Q: The target is SH3 domain-binding glutamic acid-rich-like protein: MSTIRVYYTSVTGSREVKQRQSEVIKILDVNRMKYELIDVSVSENLLQEMREKAGNPTAIPPQIFNGEDYCGDSKMLYEATENEEVWKFLKMASIEKPAREEIAA

The starting binder is a nanobody, numbered sequentially rather than by an antibody scheme: EVQLVESGGGLVQPGGSLRLSCAASGFDFSKKLMSWVRQAPGKGLEWVATITGKGRLIDYVDSVKGRFTISRDNAKKSLYLQMNSLRAEDTAVYYCAKTEYFYGGDLYRGQGTLVTVSS

A model of the two together, with the target as the first chain:
Amino acid sequence: MSTIRVYYTSVTGSREVKQRQSEVIKILDVNRMKYELIDVSVSENLLQEMREKAGNPTAIPPQIFNGEDYCGDSKMLYEATENEEVWKFLKMASIEKPAREEIAA
Amino acid sequence: EVQLVESGGGLVQPGGSLRLSCAASGFDFSKKLMSWVRQAPGKGLEWVATITGKGRLIDYVDSVKGRFTISRDNAKKSLYLQMNSLRAEDTAVYYCAKTEYFYGGDLYRGQGTLVTVSS
């Protein structure tokens, strides 16, 4: 099983970036995924690496990978969560999940 | 026009329970993040809980985990907060909110409903 990696930044003035990073971590934690965090603020090389691997020269953290495979950004992971497709988003060999019903009051 | 109307607040003793309701209109409720936020007297807004449109992700501020339960009924366009084991520190105006991010951001909120926890 390849390693899930999340490129993030510990140094940002962007409220959006902070919030999106927290969302990603929460989703991975709820799904009991093991992951590594890669802090792009520690080296300009890491930010450049993230952008090259994502195929997007203007990409911003957070960006999610499984090994060398680019999975997507926080918005894509959020949509995958809502559609019960997190395992597909992470490009993992799937463990079949039972269908979910909408949670009601 | 987006409208959010909270109800169910009141005076309750410590250890008691209340159920807050929020009626939503003017937007596609089932597709939006919904949150409860609160404002204690003289304090800023505090995020309490969020639920995703389909309810697949839920989280709470640490101080209410295990005591509060957020839920939604998309058919009734309603958001709920079940509050158990209430404490004096939970005293606040509670707002139903449509939030930009799961943990807050810019928000649209109603006028709120007051919850007072006092002996």

How does it sit?

A: Its CDR1 and much of CDR2 face the target around Tyr78 and Glu82. CDR3 lies along the target helix bearing Glu16 to Lys26, which the binder's Leu57 and Asp59 also reach. All structures and outcomes here are computed, and only experiments could confirm them.

Q: What does p.Tyr103His do in CDR3?

A: It is predicted to be strongly deleterious. Tyr103 rests against the target's Ser22 and Lys26, while the histidine mutant cannot be placed reliably. A smaller, more polar ring may cover that patch poorly.

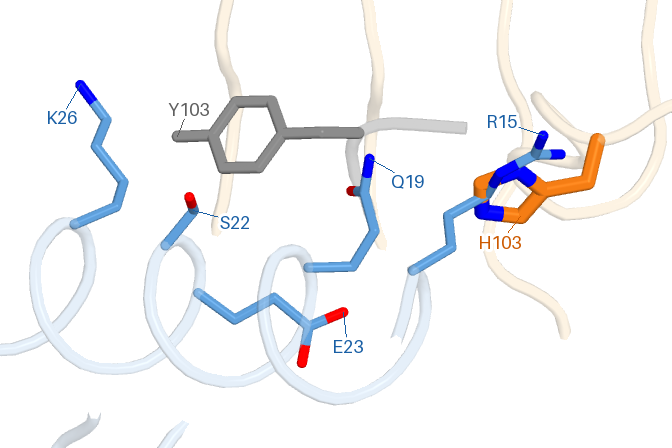
The p.Tyr103His swap overlaid on the earlier pose near target Ser22 and Lys26, with the old side chain gray, the new one orange and target residues blue. Dashes in these pictures mark polar contacts in a single prediction; the discussion ignores those that don't recur across predictions.

Q: And p.Tyr101Arg, in the same loop?

A: Computed binding goes down sharply. Tyr101 lies across the target's Glu16, Gln19 and Arg20, and with arginine no dependable pose emerges. That patch mixes charges, so a positive side chain has no assured advantage.

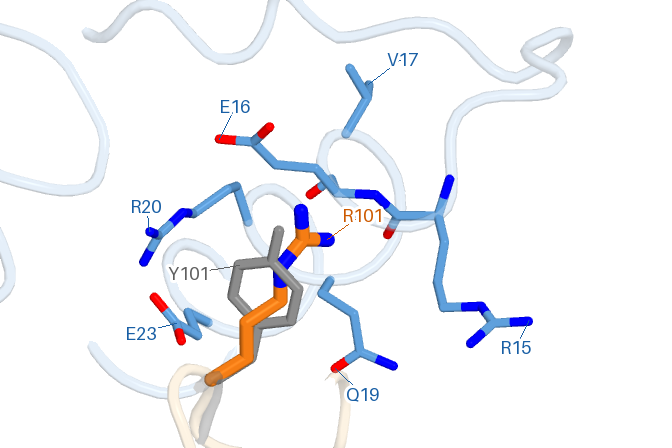
The p.Tyr101Arg swap overlaid on the earlier pose near target Glu16, Gln19 and Arg20.

Q: What about p.Tyr101Ser?

A: This mutant ranks far lower, and its placement is uncertain. Serine is probably too short to span the surface that tyrosine covers. The starting design remains the incumbent, the best so far.

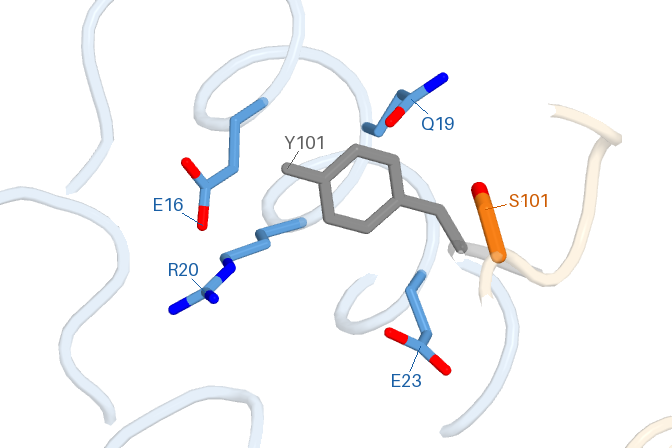
The p.Tyr101Ser swap beside target Glu16, Gln19 and Arg20.

Q: How does p.Gly105Asp fare, further along CDR3?

A: The modelled interface improves. Glycine has no lasting contact, whereas aspartate forms a salt bridge with the target's Arg15, and the binder's Tyr103 gains a backbone hydrogen bond to target Gln19. The new charge pair plausibly steadies the loop. Asp105 is carried forward.

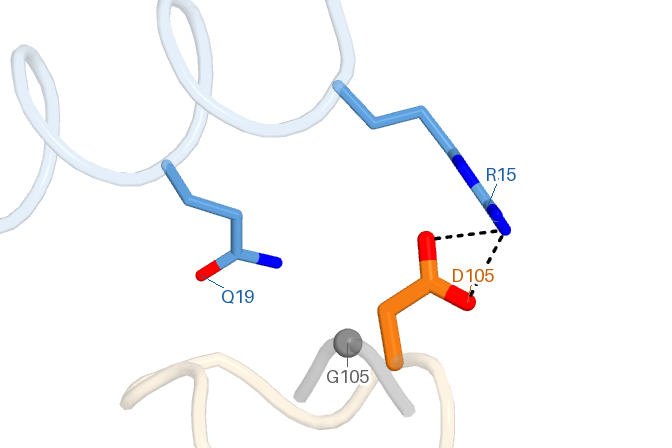
The p.Gly105Asp swap beside target Arg15 and Gln19.

Q: What happens with p.Leu57Asp + p.Tyr101Ile + p.Tyr103Gly, across CDR2 and CDR3?

A: They are expected to hurt badly. In the incumbent, Leu57 meets the target's hydrophobic Ile27 and Val30, and both tyrosines line the same helix. The mutant has no convincing pose. Adding charge at a nonpolar patch or removing the rings could be responsible.

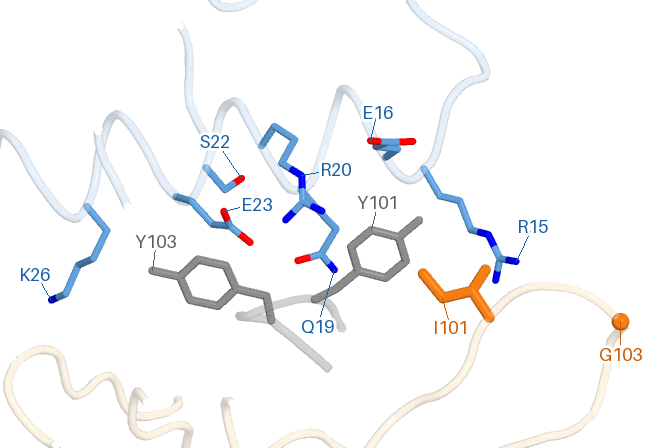
The p.Tyr101Ile + p.Tyr103Gly swaps overlaid on the earlier pose near target Glu16, Gln19 and Lys26.

Q: And p.Lys54Gly + p.Tyr101Arg + p.Asp106Arg, in those same loops?

A: The combination ranks far lower, with no reliable placement. It removes the Lys54 side chain that meets target Glu82 and Asn83, and reverses the charge of binder Asp106, which has no stable contact. Arg101 already fares poorly alone, but its share here is unknown.

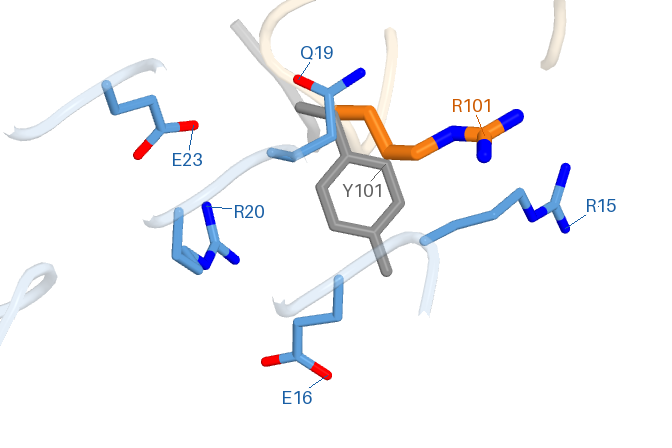
The p.Tyr101Arg swap overlaid on the earlier pose near target Glu16, Arg20 and Glu23.

Q: What does p.Leu33Ile do in CDR1?

A: It is predicted to be beneficial. Both side chains lean on the target's Tyr78. Binder Asp105 gains a hydrogen bond to target Gln19, while Thr52 loses its packing against target Glu82, and Phe102 and Tyr103 lose backbone hydrogen bonds. Isoleucine's shape may fit better, though the contacts do not clearly explain the gain. Ile33 joins the incumbent.

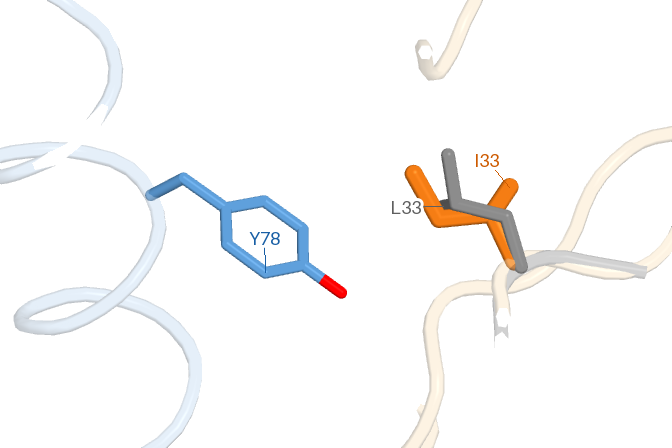
The p.Leu33Ile swap beside target Tyr78.

Q: How about p.Lys32Ser + p.Thr52Ser + p.Lys54Arg, across CDR1 and CDR2?

A: Computed binding goes up. Position 32 has no persistent contact either way, and Ser52 keeps threonine's contacts with target Tyr78 and Glu82. Arg54, rich in hydrogen-bond donors, keeps lysine's contacts and adds a bond to that glutamate's backbone.

The binder also gains hydrogen bonds from Gly53 to target Tyr78, and from Tyr101 and Tyr103 to target Gln19, while losing some Leu57 packing and Tyr101's bond to target Glu16. No single swap can take the credit, and all three are kept.

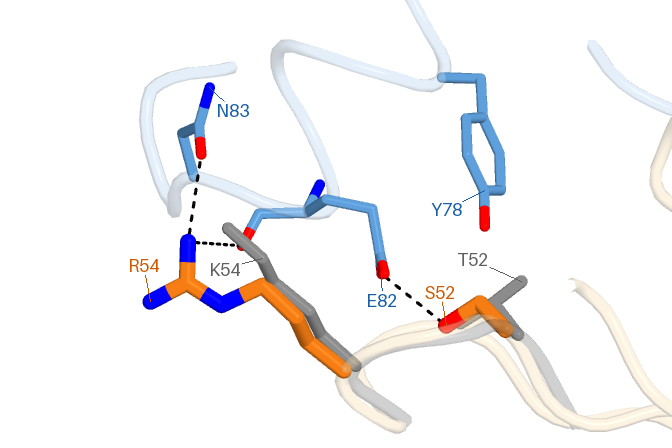
The p.Thr52Ser + p.Lys54Arg swaps beside target Tyr78, Glu82 and Asn83.

Q: What of p.Ser52Gly + p.Arg54Leu + p.Arg56Asn, all in CDR2?

A: The modelled interface deteriorates greatly. Gly52 only grazes target Tyr78 and Glu82, Leu54 drops the hydrogen bond to target Asn83, and Asn56 lacks the salt bridge to target Glu84. New backbone bonds to Glu82 apparently cannot compensate, suggesting that this acidic patch prefers positive, hydrogen-bonding side chains.

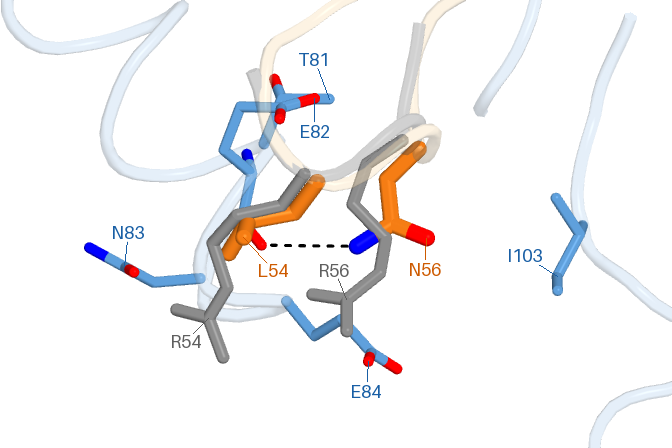
The p.Arg54Leu + p.Arg56Asn swaps beside target Glu82, Asn83 and Glu84.

Q: And p.Arg54His + p.Asp59Trp + p.Tyr103Asn, in CDR2 and CDR3?

A: This set is predicted to be highly deleterious. It replaces Arg54 at target Glu82 and Asn83, the Asp59 salt bridge to target Lys26, and the Tyr103 ring against that lysine. No trustworthy pose results, and the effects cannot be separated.

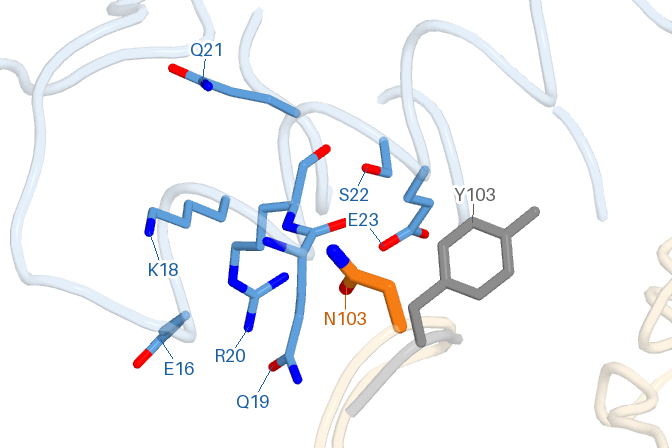
The p.Tyr103Asn swap overlaid on the earlier pose near target Gln19, Ser22 and Glu23.

Q: What comes of p.Ile33Phe + p.Arg56Lys + p.Gly104Asn, one in each CDR?

A: Computed binding goes down steeply. Yet Phe33 still meets target Tyr78, and Lys56 keeps the bridge to target Glu84. Asn104 presses on target Gln19, which glycine only brushes, while the binder's Tyr101, Tyr103 and Asp105 lose contacts with it. Crowding there is possible, but the cause is not isolated.

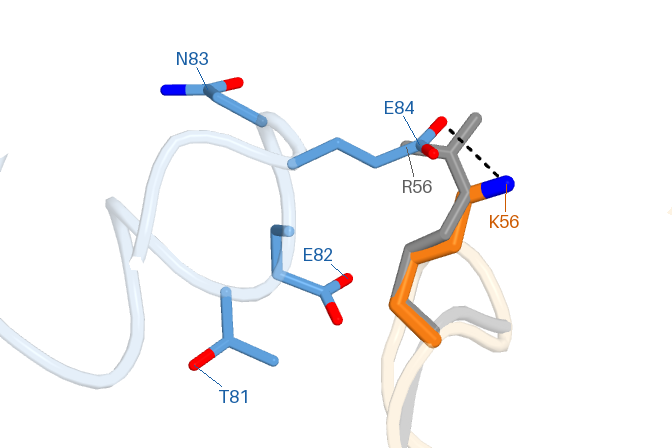
The p.Arg56Lys swap beside target Thr81, Glu82 and Glu84.

Q: How does p.Tyr101Lys compare in CDR3?

A: It is predicted to be about neutral, so Tyr101 stays. Lysine keeps the packing on target Glu16, Gln19 and Arg20 and the hydrogen bond to Gln19, although binder Arg54 and Asp105 lose some hydrogen bonding. A ring therefore seems dispensable here. The contacts do not explain why arginine differs, and that swap belongs to earlier designs.

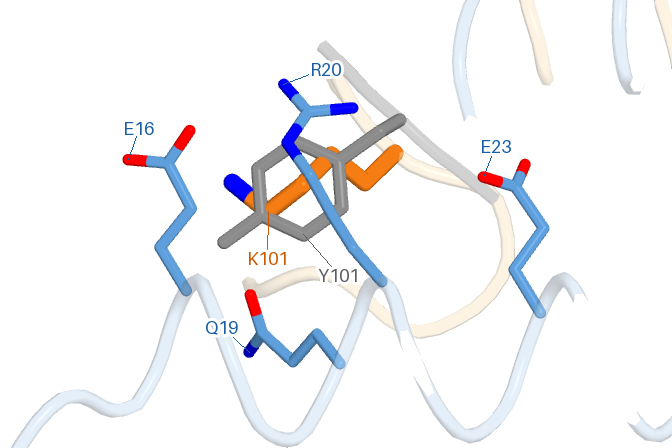
The p.Tyr101Lys swap beside target Glu16, Gln19 and Arg20.

Q: And nearby p.Tyr103Thr?

A: It is expected to hurt considerably. Threonine still touches target Ser22 and Lys26, but trades tyrosine's packing on Gln19 and Glu23 for hydrogen bonds to their backbone. Binder Tyr101 loses contacts as Phe102 gains some. Together with the histidine result, this suggests that tyrosine's broad ring matters.

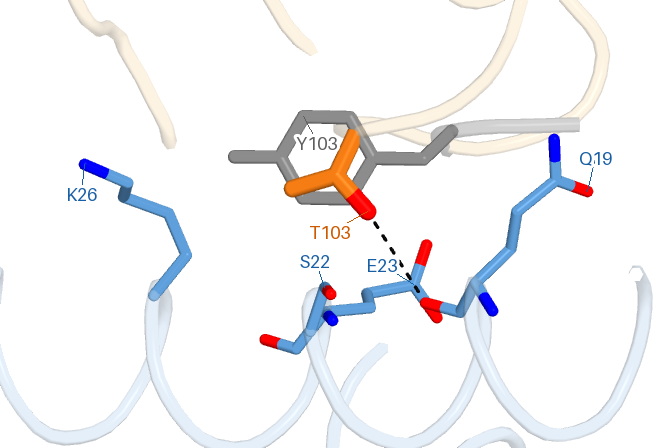
The p.Tyr103Thr swap beside target Gln19, Ser22, Glu23 and Lys26.

Q: What about p.Gly53Leu + p.Arg54Gly + p.Tyr101Met, in CDR2 and CDR3?

A: The mutant ranks much lower and has no well-defined pose. In the incumbent, Gly53 and Arg54 hydrogen-bond around target Glu82, and Tyr101 bonds to target Gln19. Disturbing both patches together may leave too little to hold the binder in place.

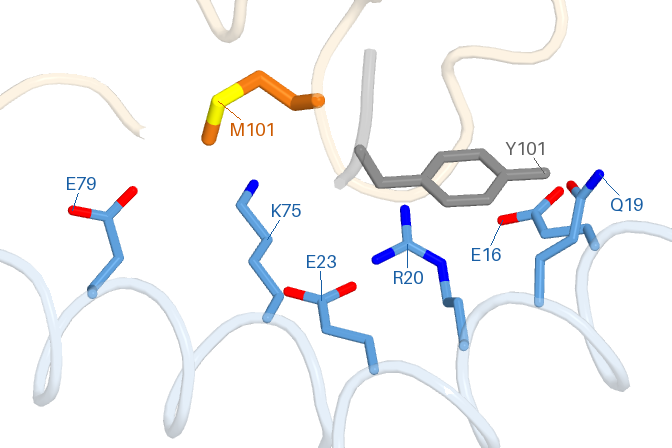
The p.Tyr101Met swap overlaid on the earlier pose near target Glu16, Gln19 and Arg20.

Q: What does p.Asp59Trp do alone in CDR2?

A: The modelled interface deteriorates severely. Aspartate pairs with the target's Lys26, whereas tryptophan finds no steady partner. The pose shifts, bringing binder Leu57 and Phe102 onto target Tyr78 and breaking hydrogen bonds to target Gln19. Lost charge and added bulk could both contribute.

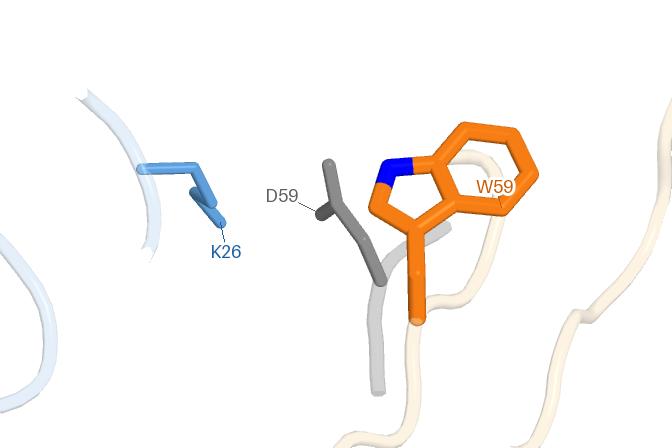
The p.Asp59Trp swap beside target Lys26.

Q: And p.Ser52Thr + p.Arg54Lys + p.Asp105Leu, two CDR2 reversions with a CDR3 swap?

A: They are predicted to be strongly deleterious. Thr52 and Lys54 keep most contacts, though the bond to target Glu82's backbone goes. Leu105 touches target Arg15 but cannot supply the salt bridge or the hydrogen bond to target Gln19. That fits a preference for aspartate, without separating it from the reversions.

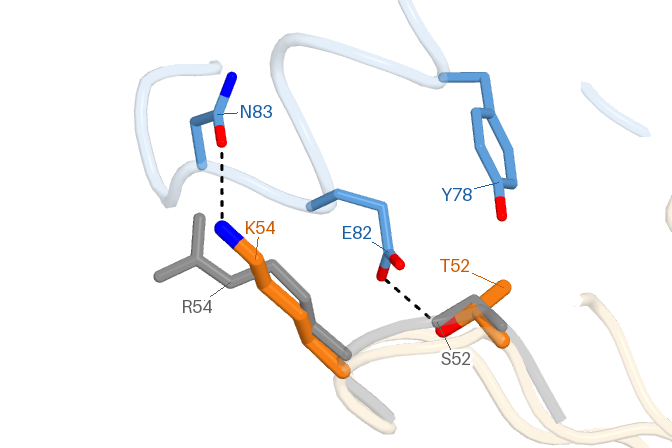
The p.Ser52Thr + p.Arg54Lys swaps beside target Tyr78, Glu82 and Asn83.

Q: How does p.Asp59Gln fare in CDR2?

A: Computed binding goes down a long way. Glutamine loses the salt bridge to target Lys26 and merely skims Val30, while CDR3's contacts rearrange. Since a polar amide and a bulky tryptophan both fare poorly, the negative charge is probably what counts.

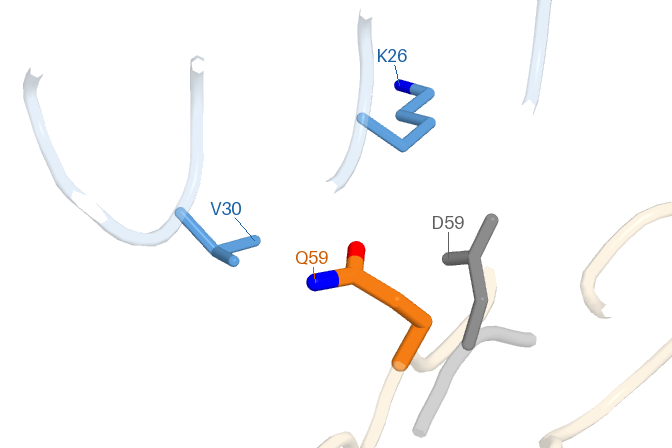
The p.Asp59Gln swap beside target Lys26 and Val30.

Q: What happens with p.Ile33Asp + p.Arg54Asn + p.Phe102His, spanning all three CDRs?

A: They are expected to hurt greatly, and the placement becomes uncertain. The incumbent's residues lie against target Tyr78, Glu82 and Glu23, respectively. Losing nonpolar surface and making the binder more negative near an acidic patch are both plausible causes.

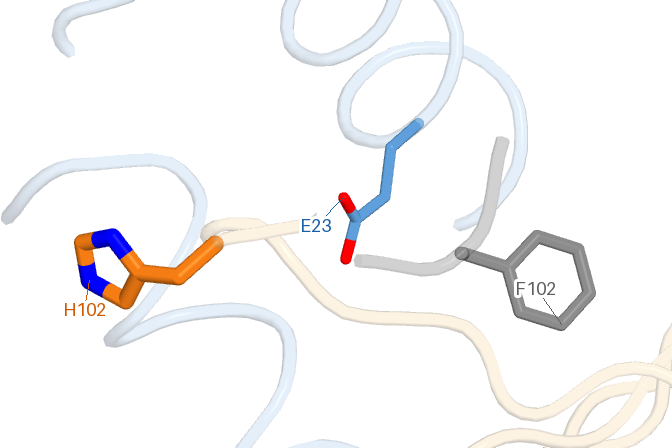
The p.Phe102His swap overlaid on the earlier pose near target Glu23.

Q: And p.Gly53Glu + p.Arg56Leu + p.Ile58Thr, within CDR2?

A: This mutant ranks lower. Glu53 keeps glycine's backbone bonds but brings a like charge near target Glu82. Leu56 loses the bridge to target Glu84, which binder Arg54 takes up while releasing target Asn83, perhaps softening the loss. Position 58 hardly reaches target Lys26 either way. The incumbent stays.

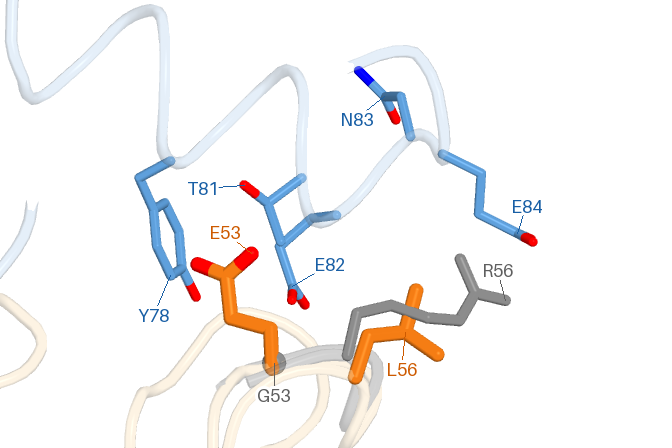
The p.Gly53Glu + p.Arg56Leu swaps beside target Tyr78, Glu82 and Glu84.

Q: Which design is best overall?

A: The one carrying p.Lys32Ser + p.Leu33Ile + p.Thr52Ser + p.Lys54Arg + p.Gly105Asp. It ranks far higher than the start, with a confidently predicted interface: EVQLVESGGGLVQPGGSLRLSCAASGFDFSKSIMSWVRQAPGKGLEWVATISGRGRLIDYVDSVKGRFTISRDNAKKSLYLQMNSLRAEDTAVYYCAKTEYFYGDDLYRGQGTLVTVSS

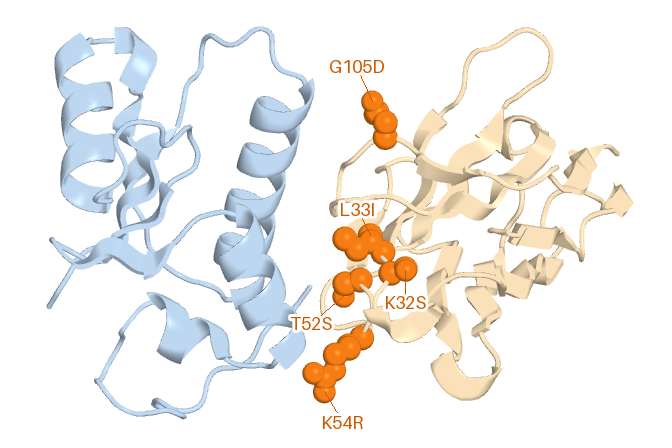
The whole final complex, with the target pale blue, the binder pale orange and side chains that differ from the start as orange spheres.

Q: What does this target want from a binder?

A: The predictions favor matched charges: Asp59 facing target Lys26, Asp105 facing target Arg15 and, on evidence from combined swaps, Arg54 and Arg56 at the target's Glu82 to Glu84. Beside target Tyr78 they favor Ile33, with small residues at binder positions 52 and 53. Along the other helix, the favored binder keeps Tyr103's broad ring, nonpolar Leu57 and Phe102, and tyrosine or lysine at 101.

They argue against uncharged residues at 59, smaller ones at 103, and serine or arginine at 101. More tentatively, they discourage acids at 33, 53 and 57, and added bulk at 104.